The surface of FlgN that this binder covers is built from helices. Leucines, isoleucines, valines and methionines give it a broad greasy stretch, with charged and polar side chains scattered among them.

The target sequence is: MLAHEEQTLIEYTIQLKQQYESLSEIIETIEREPGRGVESINEQMKQIKQTEDLLRPLRQRYQDEHEQASGQIKVLTDETIDVVKSLMPKLAGLEKASVDSLRRLFPKIQGSVRAVQMQNAYRGNHHA

The starting design is a three-helix minibinder of 63 residues: NKKKKIKEVKEILKEALKILKEIFGEDNRYGIMLGLYIVLKKAGKDLDEDDKARIFYDVLFQN

Predicted complex (target, then binder):
């Protein structure tokens, strides 16, 4: 991997981490303006996907040349996953605070939950 | 075996993601994310928080 390609990978990884941090902040504010917060989440996740798509080939070449991530890229990747870990309790808070709003926005959510519960029951029967 | 459990939970979430996209449309990322979180909370209840965060990242944000 060329030195300028590694630097580009680092810069995009920093940008990606900042985009996940912004997503975490948007999720935190959604209780006040649920309709507006939804559009902001959708736009932010679109931007994250665009950055991930740019990173994917650079990340693949880095992995092909290294047995494991090292140095700054490992640190930044671990930090990005920590940001995702930190936003997940905010989703739990939103779920509790917005149960009726969530149900009205997503009338089929209960159908999706039931489908997964059926899958979990099937897997539970085959794990023993 | 933790590795086998993580793989199984990932497969559950990938299938749930397909269902959520069909129900809500790909542009309703908020609904997809909350639905997937609910699925992970139930399917991954025996996993620690670091494993759940990795799974959530891999399924929701890497696809």
């Amino acid at each position: 991997m060329l030195a300028h390609e590694e630097q580009t990978l680092i810069e995009y990884t920093i940008q990606l981490k900042q985009q996940y941090e912004s997503l975490s902040e948007i999720i935190e504010t959604i209780e006040r303006e649920p309709g507006r917060g939804v559009e902001s989440i959708n736009e932010q996740m679109k931007q994250i996907k665009q950055t991930e798509d740019l990173l994917r080939p650079l990340r693949q070449r880095y992995q092909d040349e290294h047995e494991q991530a090292s140095g700054q890229i490992k640190v930044l990747t671990d930090e990005t996953i920590d940001v995702v870990k930190s936003l997940m309790p905010k989703l739990a808070g939103l779920e509790k605070a917005s149960v009726d709003s969530l149900r009205r926005l997503f009338p089929k959510i209960q159908g999706s939950v039931r489908a997964v519960q059926m899958q979990n029951a099937y897997r539970g029967n085959h794990h023993a | 075996n933790k590795k086998k459990k993580i793989k199984e939970v990932k497969e559950i979430l990938k299938e749930a993601l397909k269902i959520l996209k069909e129900i809500f449309g790909e542009d309703n990322r908020y609904g997809i994310m909350l639905g997937l979180y609910i699925v992970l909370k139930k399917a991954g209840k025996d996993l620690d928080e670091d494993d759940k965060a990795r799974i959530f990242y891999d399924v929701l944000f890497q696809n």

The binder's second and third helices supply most of the initial contacts. Every structure and outcome here is computed, and none comes from a measurement.

The first variant changes the binder by Q62E, and what follows is a large predicted gain in binding. At the end of helix 3, the glutamine hydrogen-bonds to target E52 and R59, whereas the glutamate only grazes target R56. A negative charge may suit the two nearby arginines, and elsewhere binder R54 gains a salt bridge to target D78. Q62E is carried forward.

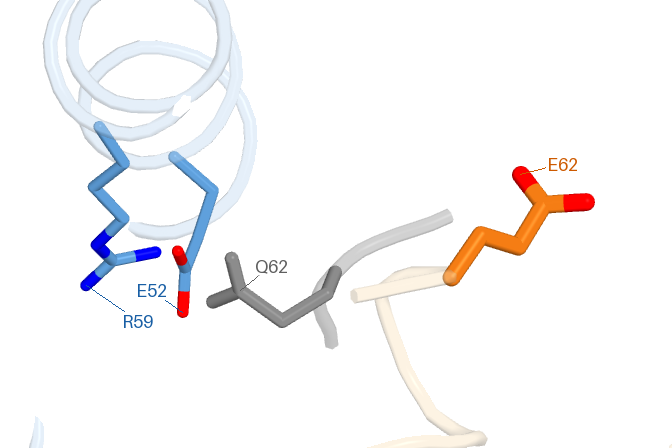
Q62E near target E52 and R59, with the old side chain in gray, the new one in orange and target residues in blue. Dashes in these pictures mark polar contacts in a single prediction; the description keeps to bonds found in a majority of the models.

If Y57F is built into this new design, the target is expected to find it a looser partner. The helix 3 tyrosine sits against target Y20, T80, I81 and V84 and hydrogen-bonds to R59. Phenylalanine keeps that packing and adds target L16, but has no hydroxyl for the bond. Binder N63 also loses its bond to target E52, so the cost may lie in these polar contacts.

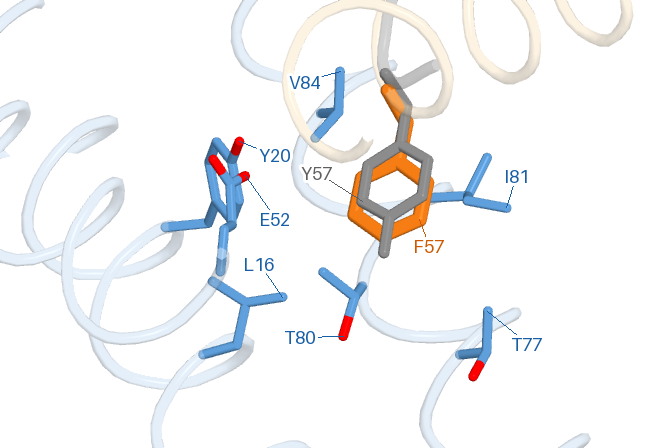
Y57F among target L16, Y20, T80, I81 and V84.

In the model, F61L makes the binder less sticky. The helix 3 phenylalanine reaches target Y20, M45, I48, K49 and E52. Leucine keeps only E52 and a backbone hydrogen bond to target R56, suggesting that it is too small to replace the ring.

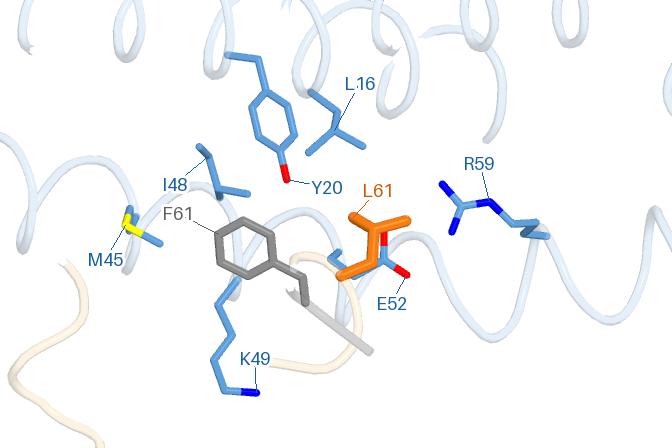
F61L with target Y20, M45, I48, K49 and E52.

As for D27K/A53G, predicted binding is looser. Loop position 27 just brushes target N42 with either charge. In helix 3, alanine rests on target K85, while glycine makes only glancing contacts. Glycine also tends to destabilize helices, though either substitution could be responsible.

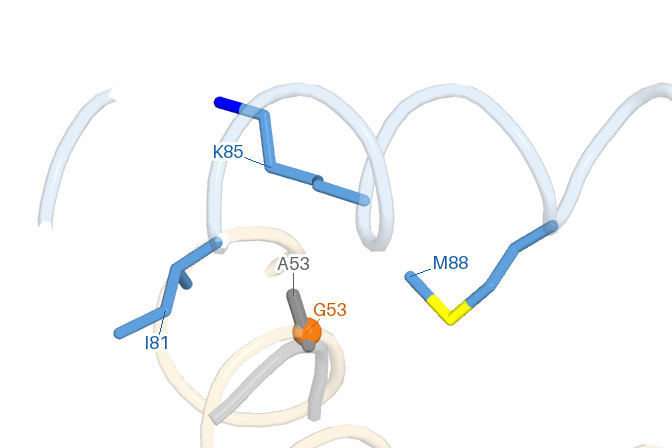
A53G beside target I81, K85 and M88.

Carrying D50G/F56I, the binder is predicted to do about as well as the best design so far. Removing the helix 3 aspartate gives up a salt bridge to target K85 but relieves a like-charge encounter with D82. Isoleucine keeps target M88 while losing the ring's contacts with V84 and L91. Gains and losses may cancel, and neither substitution is kept.

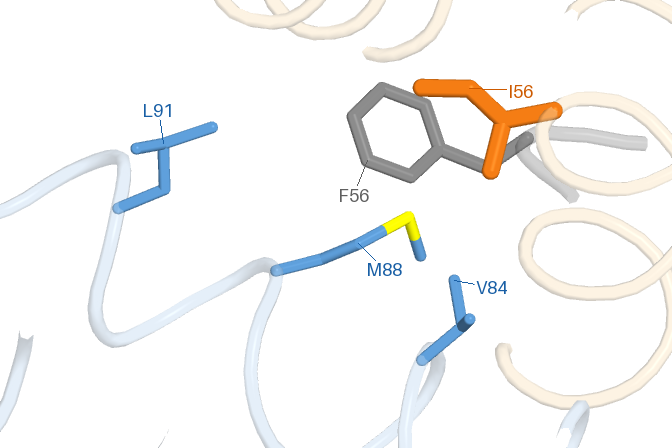
F56I facing target V84, M88 and L91.

The next change is E8D/A53T, and a large drop in computed binding follows. In helix 1, the shorter aspartate loses the glutamate's contact with target N120. Threonine adds target V84 and M88 to alanine's K85 contact, but its branched side chain may sit poorly in this helix. The two effects cannot be separated.

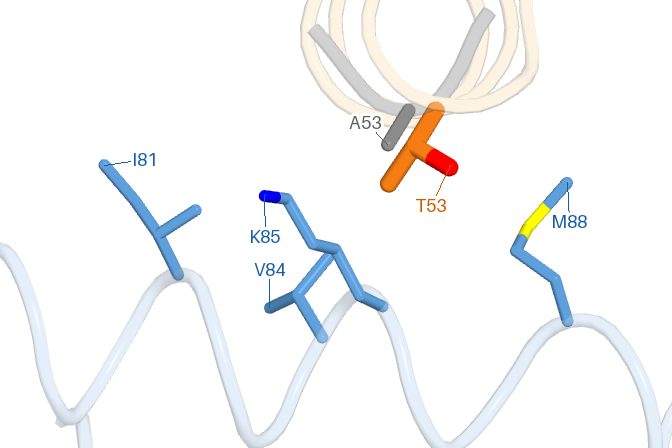
A53T with target I81, V84, K85 and M88.

Put Y57F/N63D into the binder, and the target is predicted to find it a tighter partner. F57 nestles among target L16, Y20, T77, T80, I81 and V84, while the binder's last residue trades a hydrogen bond to target E52 for a backbone one to K49. Binder F61 also moves off target Y20 and M45. Since Y57F alone does worse, N63D appears to make the difference, though it may need F57 to do so. Both join Q62E in the best design so far.

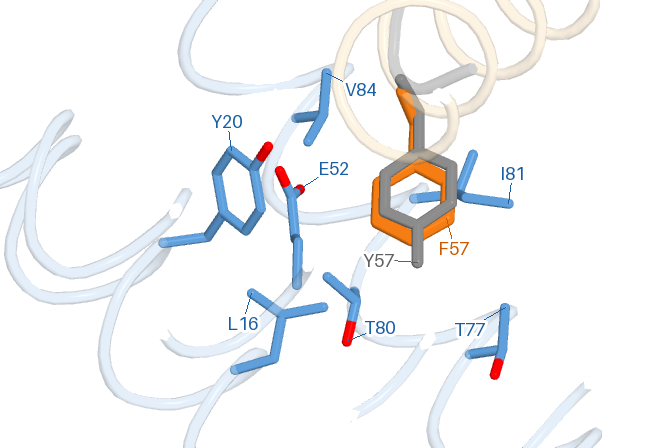
Y57F surrounded by target L16, Y20, T77, T80, I81 and V84.

R29N/G31A leaves the modelled binder much less sticky. Early in helix 2, arginine lies along target M45, K46 and K49. Asparagine stays by target N42 and M45 and misses both lysines. Position 31 has no lasting target contact in either form, so any effect there is presumably indirect.

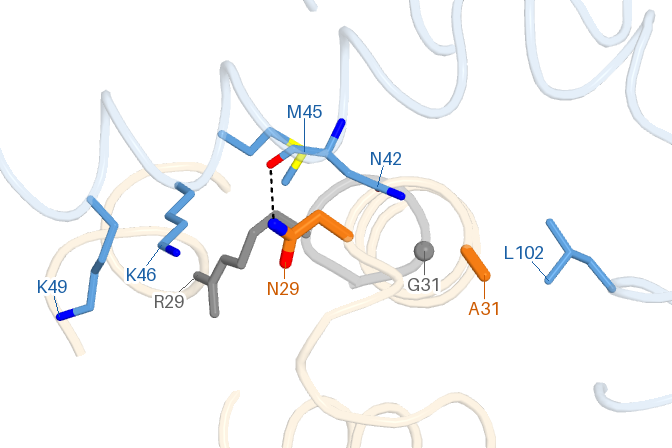
R29N/G31A with target N42, M45, K46 and K49.

With G31A/E49D, predicted binding is far looser. Position 31 again makes no stable contact, and shortening the acid at position 49 in helix 3 loses target K85. Farther away, binder I12 comes off target V113 and V116, which hints at a wider rearrangement.

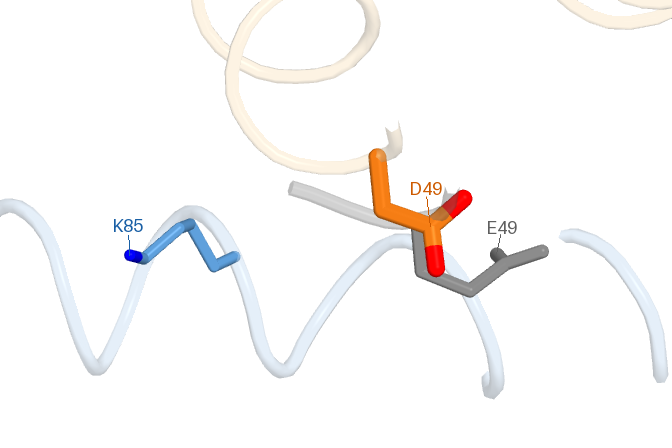
E49D next to target K85.

Carrying F61R, the design is expected to be a weaker binder. In the best design so far, the ring touches target L16, E52, L55, R56 and R59. Arginine retains only E52 and the backbone bond to R56, and brings its positive charge close to target R59. Lost packing and repulsion probably both count.

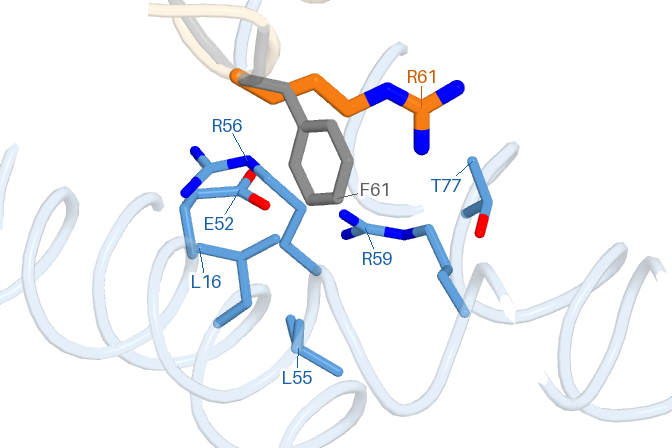
F61R among target L16, E52, L55, R56 and R59.

Changing the binder by M33L has essentially no net effect on predicted binding. Both side chains reach from helix 2 to target M45 and L91, so either hydrophobic shape seems acceptable. Methionine stays.

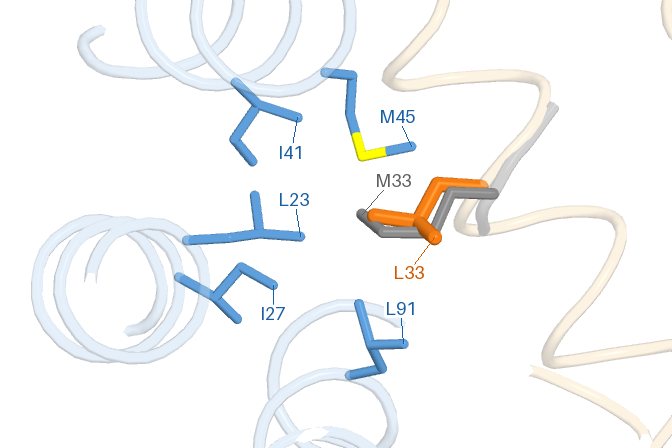
M33L near target I27, I41, M45 and L91.

If R29N/F61R goes in, the target is expected to find a looser partner. R61 again sheds packing and sits near target R59. N29 gives up the arginine's packing against target K46 and K49, although it hydrogen-bonds to K49, and binder D63 gains a salt bridge to that same lysine. These new bonds may soften the loss.

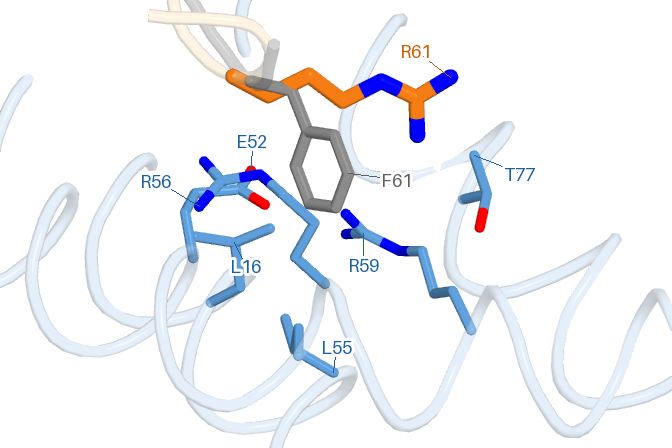
F61R with target E52, R56 and R59 nearby.

In the prediction, E26P/R29N renders the binder far less sticky. Loop position 26 has no regular contact with the target before or after. Asparagine once more falls short of target K46 and K49, making it the likelier cause.

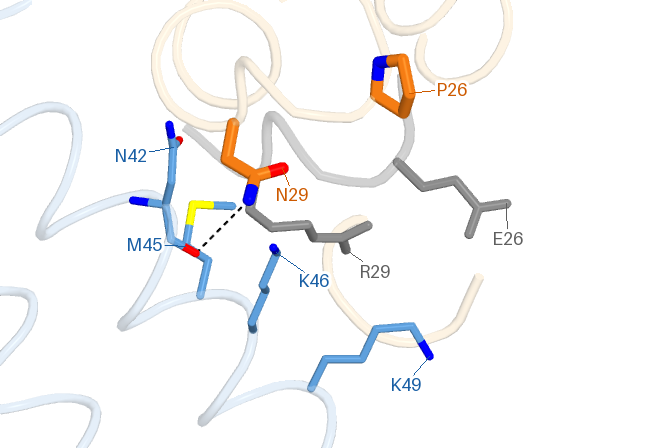
E26P/R29N with target N42, M45, K46 and K49.

As for R29N alone, computed binding is far looser. The packing against target K46 and K49 disappears and the binder shifts on the target, even though the backbone bond to N42 survives. This substitution is enough to do the damage, probably because arginine's long side chain spans a surface that asparagine cannot.

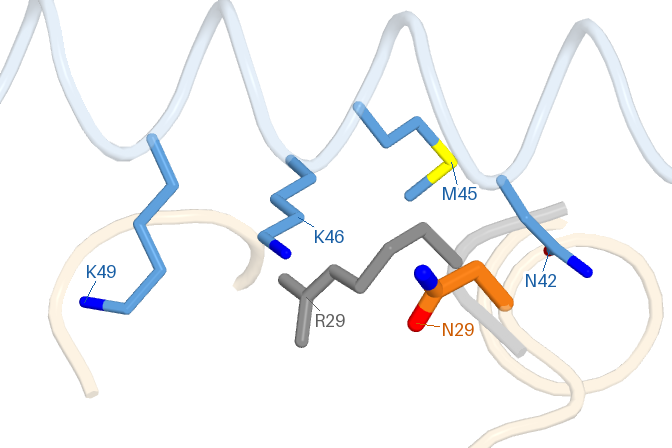
R29N beside target N42, M45, K46 and K49.

Carrying N28Y, the design is predicted to bind much more weakly. This loop asparagine only skims target N42, and tyrosine only skims V38 and N42, so the local contacts do not explain the result. Binder I12 and I23 lose their contacts with target V113 and L105 respectively, perhaps because the loop helps position helix 1.

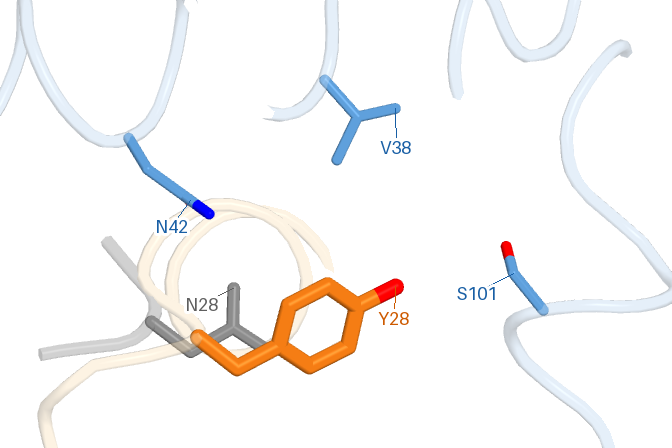
N28Y near target V38, N42 and S101.

When the change is E49D alone, predicted binding stays about level, and the substitution is not kept. Aspartate holds the glutamate's contact with target K85 this time. That points to G31A, alone or in combination, as the trouble in G31A/E49D, possibly because the binder has little room for an extra methyl there.

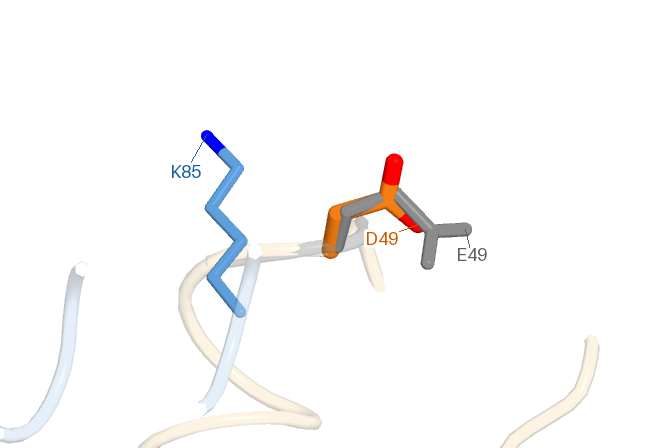
E49D alongside target K85.

Build in E26P alone, and the target is expected to find much the same partner. Neither glutamate nor proline engages the target in a lasting way. The loop seems to tolerate proline, consistent with R29N causing the drop in E26P/R29N. Glutamate stays.

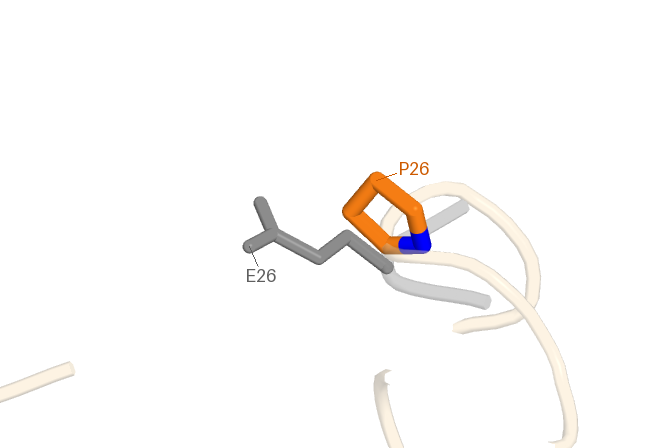
E26P, with no target residue close enough to be drawn.

E11K/F61R makes the modelled binder less sticky. In helix 1, lysine turns a faint contact with target N120 into a hydrogen bond. R61 shows its familiar loss of packing and closeness to target R59, and the new bond apparently cannot compensate.

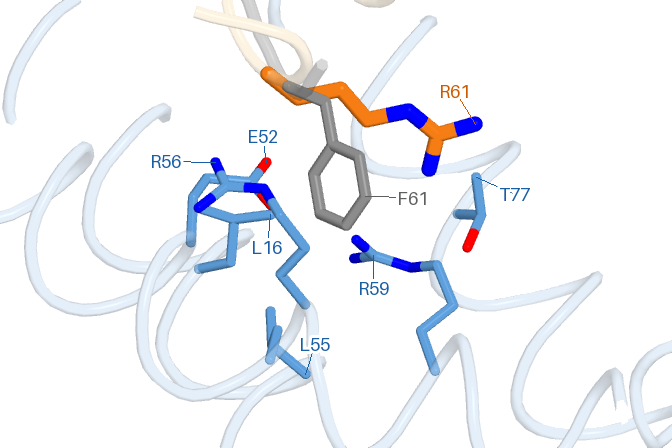
F61R against target L16, E52, L55, R56 and R59.

With I12L, predicted binding is about that of the best design so far. The helix 1 isoleucine touches target V113 and V116, while leucine touches V113 and Q117. This looks like an even trade between similar side chains, and it is not adopted.

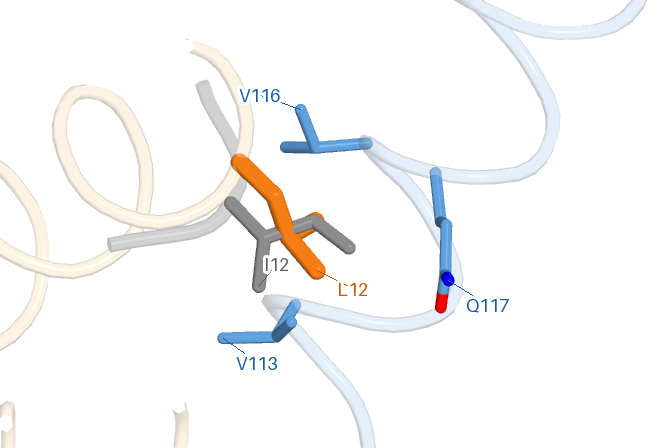
I12L with target V113, V116 and Q117.

The best design overall is Y57F/Q62E/N63D, which has a confidently modelled interface and is predicted to bind far better than the starting design. Its sequence is: NKKKKIKEVKEILKEALKILKEIFGEDNRYGIMLGLYIVLKKAGKDLDEDDKARIFFDVLFED

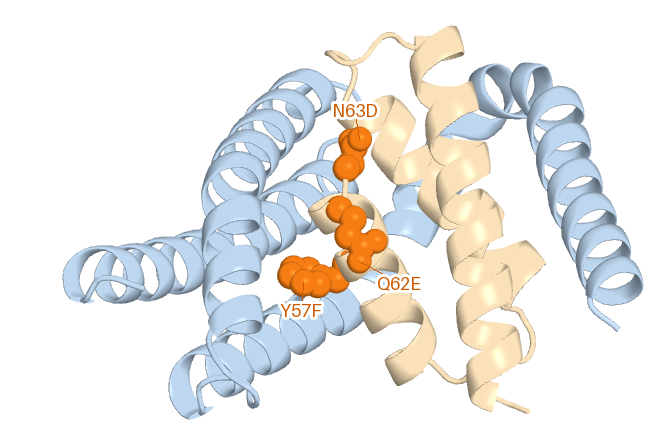
The final complex, with the target in pale blue, the binder in pale orange and the side chains of Y57F/Q62E/N63D as orange spheres.

For FlgN, the predictions favor a hydrophobic center with well-placed charges around it. On helix 3, binder F57 fills the patch around target Y20 and I81, and position 61 prefers phenylalanine to leucine or arginine. On helix 2, position 29 favors a long arginine lying across target M45, K46 and K49. Binder Y30 and Y37 add aromatic packing, though neither is varied. Methionine or leucine serves at binder position 33, and isoleucine or leucine at 12.

The predicted gains come with an acidic binder tail near target K49, R56 and R59: glutamate at 62, and aspartate at 63 paired with F57. The predictions argue against Y57F alone, asparagine at 29, tyrosine at 28 and probably alanine at 31. Alanine is also the safer choice at binder position 53, although its replacements are tested only alongside other substitutions.